Antibody Fv design against a rhodanese domain-containing protein

The target was a rhodanese domain-containing protein from unclassified Candidatus Saccharibacteria.

Target sequence: MKRIIIDVREPHEYEEDHVEGALNIPPAELLAGAKKLDDVAKDAELILYCKSGSRSNVSIQILKSLGFTNLVNGINAGQVQKKYM

Starting Fv, numbered sequentially along each chain: VH: DVQLQESGPSLVKPSQTLSLTCSVTGDSKSKGKRSWIRKFPGNRLEYMGYVTKDGLTVYNPSLKSRISITRDTSKNQYYLDLNSVTTEDTATYYCANSNYKYWGQGTLVTVSA VL: DIVLTQSPATLSVTPGNSVSLSCRASQSTVHKRHWYQQKSHESPRLLIKFNSRLQSGIPSRFSGSGSGTDFTLSINSVETEDFGMYFCQQPAFQPTTFGGGTKLEIK

All structures and binding effects here were predicted by a model, and experiments might show otherwise.

Mutant 1 carried light-chain A92→L and F93→Y and was a better predicted binder than the starting Fv, which could not be placed reliably on the target. In CDR-L3, light-chain L92 lay against target I4 and L23, and light-chain Y93 against target M1 through I4. Leucine plausibly reached a hydrophobic patch that alanine was too short to cover, though the mutations were not tested apart. This became the parent sequence.

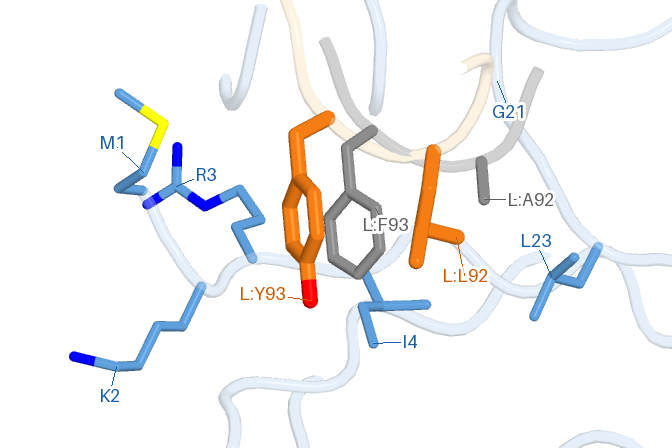
Light-chain A92→L and F93→Y beside target M1 to I4 and L23, with old side chains gray, new ones orange and target residues blue. These views use one predicted model apiece and draw its polar contacts as dashes; the description keeps to bonds found in a majority of the models.

Mutant 2, heavy-chain K33→V and N99→Q, had far weaker predicted binding and was dropped. It had no dependable pose. In the parent, heavy-chain K33 in CDR-H1 formed salt bridges with target D17 and E20 and a hydrogen bond to the target H18 backbone, while heavy-chain N99 only grazed target E15. Removing a positive charge from this acidic loop was the likelier cause.

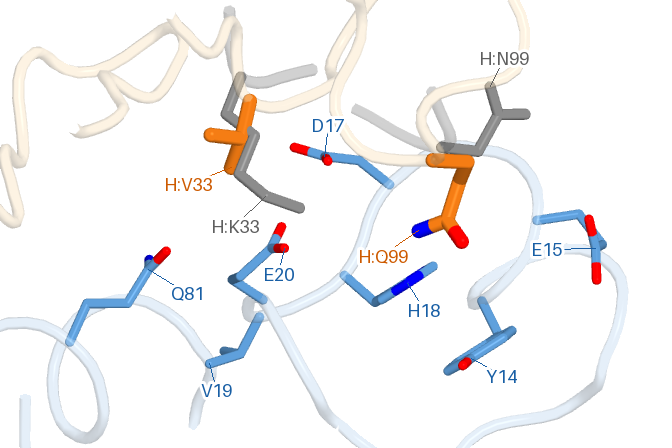
Heavy-chain K33→V and N99→Q, overlaid on the parent pose near target E15, D17, H18 and E20.

With heavy-chain L56→F and Y100→F in mutant 3, computed binding went down sharply. The Fv could no longer be positioned with confidence. Heavy-chain L56 in CDR-H2 had rested on target G78 and K82, and heavy-chain Y100 in CDR-H3 had hydrogen-bonded to target E20. Phenylalanine lacks the hydroxyl for that bond, a plausible cost, though the other new ring could have contributed. The parent sequence stayed.

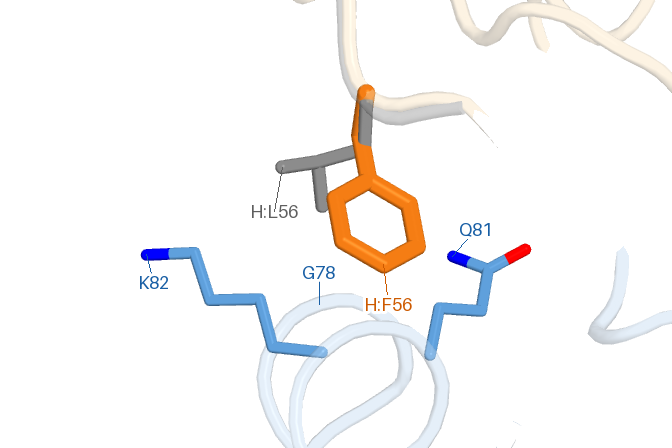
Heavy-chain L56→F, overlaid on the parent pose near target G78, Q81 and K82.

Mutant 4 combined heavy-chain G32→R with light-chain P91→L, and predicted binding was stronger. Where glycine had only brushed target D17, the CDR-H1 arginine lay against it and hydrogen-bonded to the backbone of target E15 and E16. Light-chain L91, like the proline, made little contact. Elsewhere, light-chain S28 gained a hydrogen bond to target D39, while heavy-chain K33 lost its salt bridge to target E20. Either the arginine's bonds or a CDR-L3 freed of proline's constraint could have helped. Both mutations were carried forward.

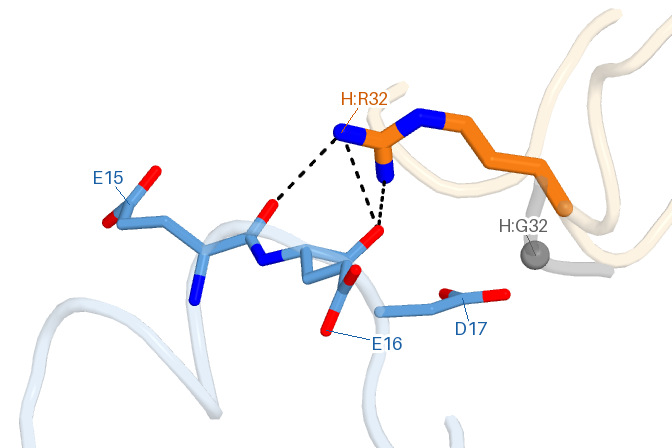
Heavy-chain G32→R with target E15, E16 and D17.

Mutant 5, heavy-chain K33→Y with light-chain R53→K, was a far poorer predicted binder and was set aside. The tyrosine hydrogen-bonded to the backbone of target H18 and E20 but could not replace the salt bridge to target D17. In CDR-L2, the shorter lysine lost arginine's salt bridge to target E15. Neutral hydrogen bonds apparently did not make up for the lost charge pairing.

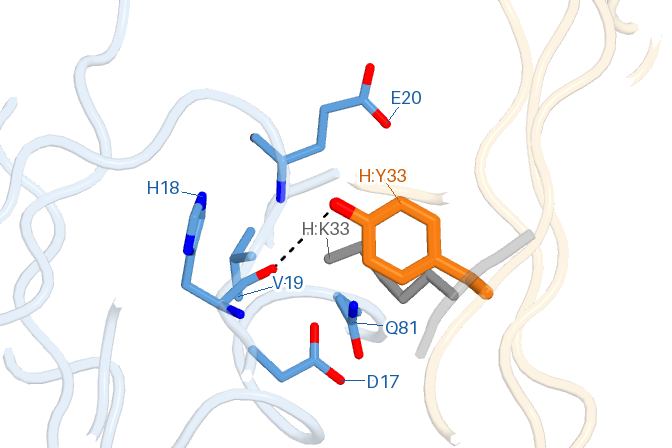
Heavy-chain K33→Y with target D17, H18 and E20.

Light-chain V30→I and L92→I in mutant 6 left computed binding about the same. Light-chain I30 in CDR-L1 kept contact with target L23 and also reached target V40, but light-chain I92 lost target I4, and the bond from light-chain S28 to target D39 disappeared. Gains and losses may have cancelled. The parent sequence was retained.

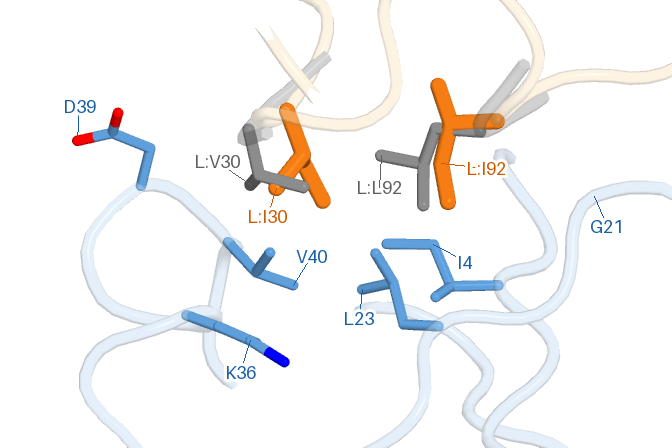
Light-chain V30→I and L92→I with target I4, L23, D39 and V40.

Mutant 7 carried heavy-chain L56→F and S98→G, and predicted binding was weaker. The phenylalanine sat on target Q81 and K82 instead of G78, and the CDR-H3 glycine lost serine's hydrogen bond to target D17. Light-chain L92 and Y93 also came away from target I4. Neither mutation was kept. That a pose survived with heavy-chain F56 pointed toward heavy-chain Y100→F as the greater problem in mutant 3, although the parents differed.

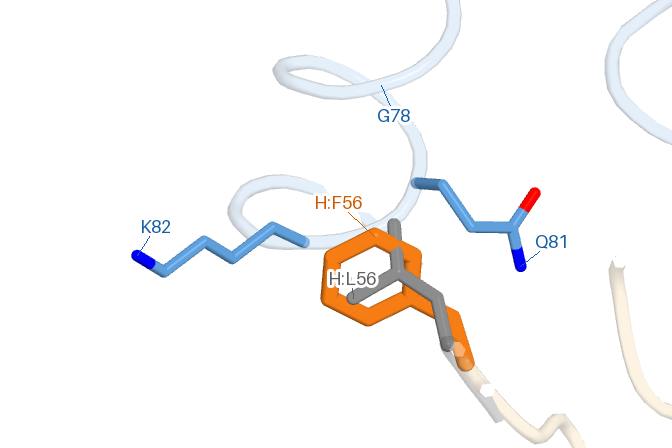
Heavy-chain L56→F with target G78, Q81 and K82.

In mutant 8, heavy-chain V58→A and light-chain L92→I sent computed binding down, so the parent sequence stood. The CDR-H2 alanine still met target M85 but no longer Q81, while light-chain I92 kept target I4 and L23. Hydrogen bonds from heavy-chain K33 and S98 to target D17 were lost. Since the isoleucine had been tolerated in mutant 6, the smaller alanine was the likelier cause.

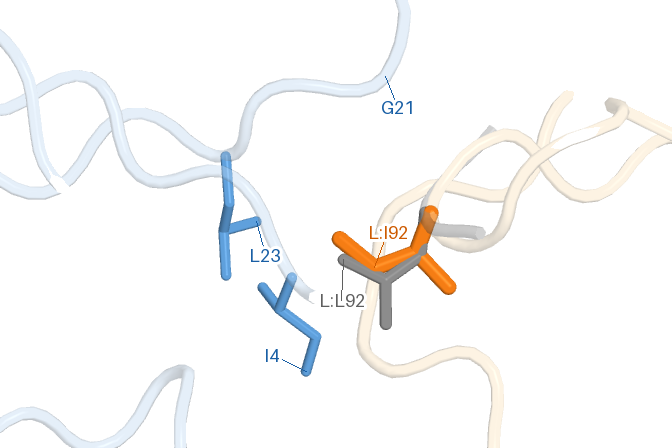
Light-chain L92→I with target I4, G21 and L23.

Mutant 9, heavy-chain K33→T and light-chain L92→T, was a much poorer predicted binder and was discarded. No reliable binding arrangement emerged. The mutations removed the charge facing target D17 and put a small polar side chain where leucine had covered target I4 and L23. Valine, tyrosine and threonine in place of heavy-chain K33 had each accompanied a large loss, suggesting a need for its reach and charge, though always alongside another mutation.

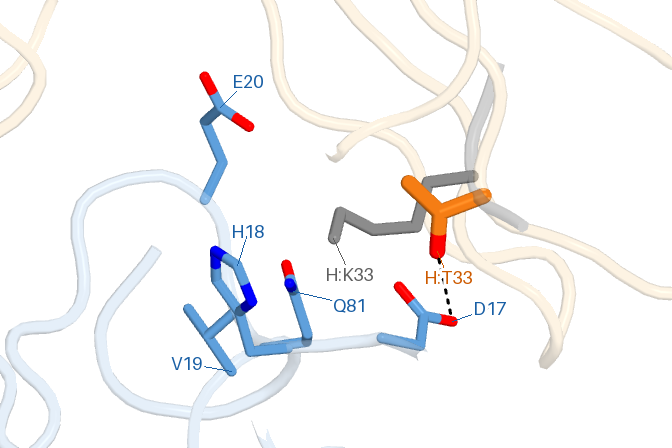
Heavy-chain K33→T with target D17, H18 and E20.

Mutant 10 paired heavy-chain Y50→F with light-chain T96→N and showed weaker predicted binding. Without its hydroxyl, the CDR-H2 ring stayed against target E20 but lost its hydrogen bond and packing with target Q81. Heavy-chain V58 also lost that residue. Light-chain N96 in CDR-L3 gained a hydrogen bond to target E20, apparently too little to compensate. The parent sequence was unchanged.

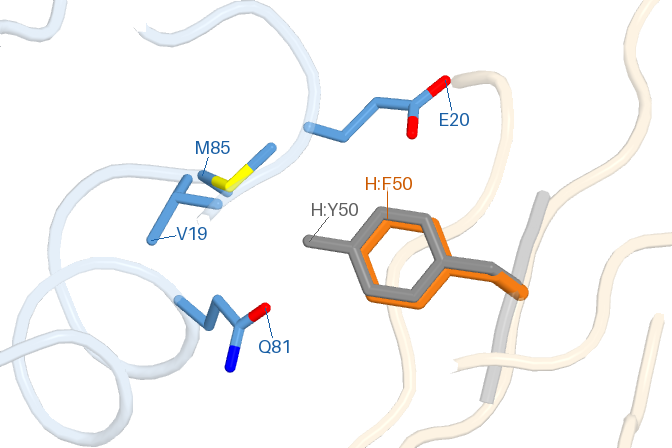
Heavy-chain Y50→F with target E20, Q81 and M85.

With heavy-chain L56→I and light-chain H31→Y in mutant 11, computed binding went up. The isoleucine kept leucine's contact with target G78 and added Q81 and K82 on the same helix. In CDR-L1, histidine had only skimmed target K36, whereas tyrosine lay against target L23 and K36 and hydrogen-bonded to the target N24 backbone. A closer fit at either site could have explained the gain. This became the parent sequence.

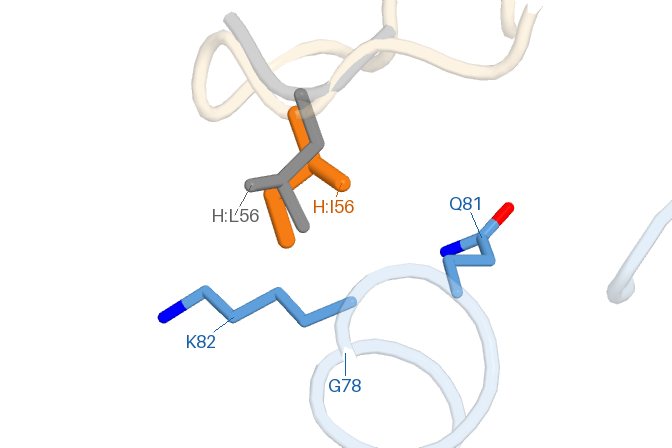
Heavy-chain L56→I with target G78, Q81 and K82.

Mutant 12, light-chain F50→W and Y93→L, was a poorer predicted binder and was not kept. The CDR-L2 tryptophan preserved contact with target Y14 and added a hydrogen bond to target E15. The leucine, however, scarcely reached target K2 and I4, which tyrosine had covered. Losing the broad ring there may have outweighed the added bond.

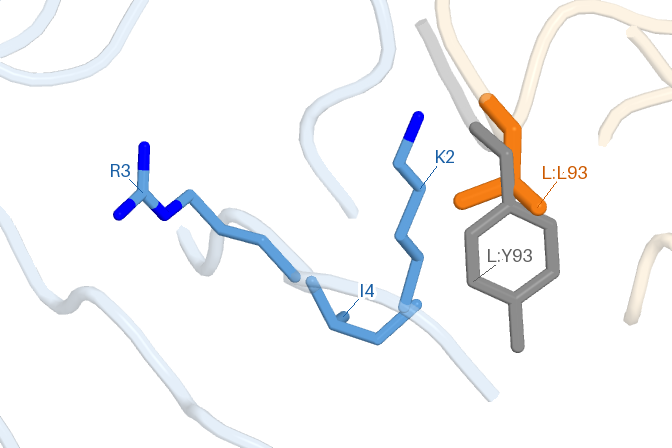
Light-chain Y93→L with target K2, R3 and I4.

Mutant 13 introduced light-chain V30→L and K32→Q, and predicted binding was stronger. The leucine kept target L23 and exchanged target K36 for the hydrophobic V40. The glutamine gave up lysine's hydrogen bond to target Y14 but bonded to the backbone of target G21 as well as A22, a role that suits a neutral amide. The gain came despite losing the light-chain S28 bond to target D39 and a light-chain K49 salt bridge to target E15. Both mutations entered the parent sequence.

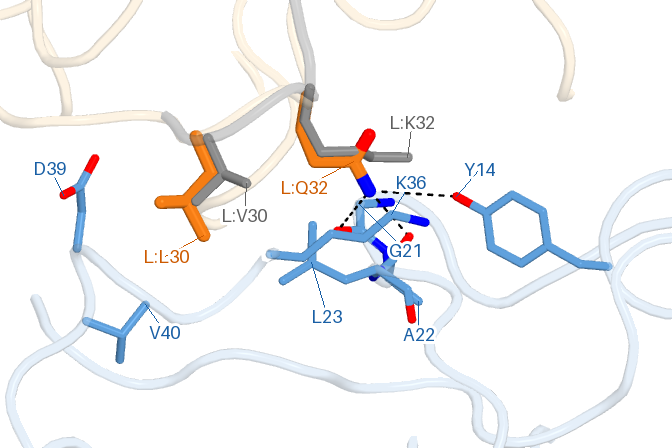
Light-chain V30→L and K32→Q with target Y14, G21, A22, L23 and V40.

Light-chain L92→G and Y93→F made mutant 14 a poorer predicted binder, and it was dropped. Glycine lost the packing against target I4 and L23, and phenylalanine kept target K2 but not I4. Light-chain L30 picked up target I4, but the result still suggested that this patch needed cover from CDR-L3.

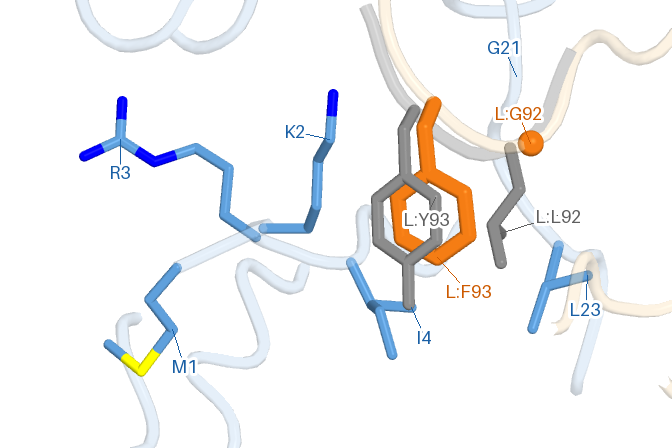
Light-chain L92→G and Y93→F with target K2, I4, G21 and L23.

Mutant 15, heavy-chain R32→G and light-chain R53→T, left predicted binding essentially unchanged, and the parent sequence was kept. The heavy-chain arginine's bonds to the backbone of target E15 and E16 vanished, as did the light-chain salt bridge to target E15. Heavy-chain S98 lost its bond to target D17, while heavy-chain K33 regained its salt bridge to target E20, perhaps in compensation. Both arginines thus seemed dispensable here, hinting that light-chain P91→L had mattered in mutant 4 and heavy-chain K33→Y in mutant 5.

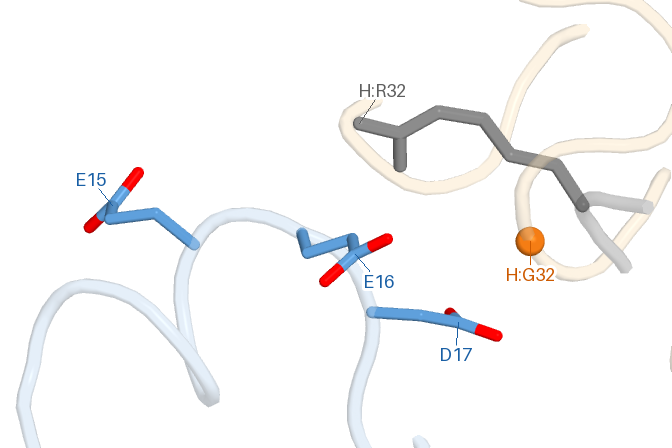
Heavy-chain R32→G with target E15, E16 and D17.

The best design overall was mutant 13, a far better predicted binder than the start, with a confidently modelled interface. It carried heavy-chain G32→R and L56→I, and light-chain V30→L, H31→Y, K32→Q, P91→L, A92→L and F93→Y.

Final sequence: VH: DVQLQESGPSLVKPSQTLSLTCSVTGDSKSKRKRSWIRKFPGNRLEYMGYVTKDGITVYNPSLKSRISITRDTSKNQYYLDLNSVTTEDTATYYCANSNYKYWGQGTLVTVSA VL: DIVLTQSPATLSVTPGNSVSLSCRASQSTLYQRHWYQQKSHESPRLLIKFNSRLQSGIPSRFSGSGSGTDFTLSINSVETEDFGMYFCQQLLYQPTTFGGGTKLEIK

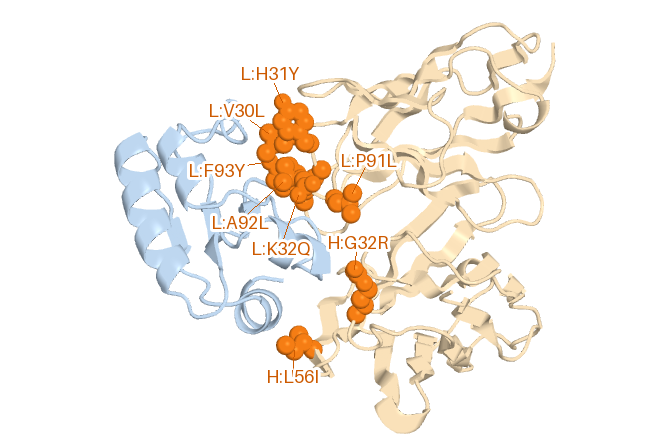
The whole final complex, with the target pale blue, the binder pale orange and side chains that differ from the start as orange spheres.

Because mutations came in pairs, the preferences at single positions remained inferences. At the acidic target loop from D17 to E20, the predictions favored a long, positive side chain, heavy-chain K33, supported by the hydroxyls of heavy-chain S98 and Y100. Along target G78 to M85, they favored the hydrogen-bonding ring of heavy-chain Y50 and the branched hydrophobic side chains of heavy-chain I56 and V58. Over target I4, L23 and V40, they favored aliphatic bulk from light-chain L30 and L92, with the light-chain Y93 ring on target K2 and I4 and the light-chain Q32 amide on the backbone of target G21 and A22.

The predictions argued most strongly against neutral replacements for heavy-chain K33. They also disfavored removing the hydroxyls at heavy-chain 50, 98 and 100, placing phenylalanine at heavy-chain 56, and shrinking heavy-chain 58 or light-chain 92 and 93. Contacts with target E15 and E16 appeared to matter less for predicted binding than pairing with the acidic loop and covering the hydrophobic patch.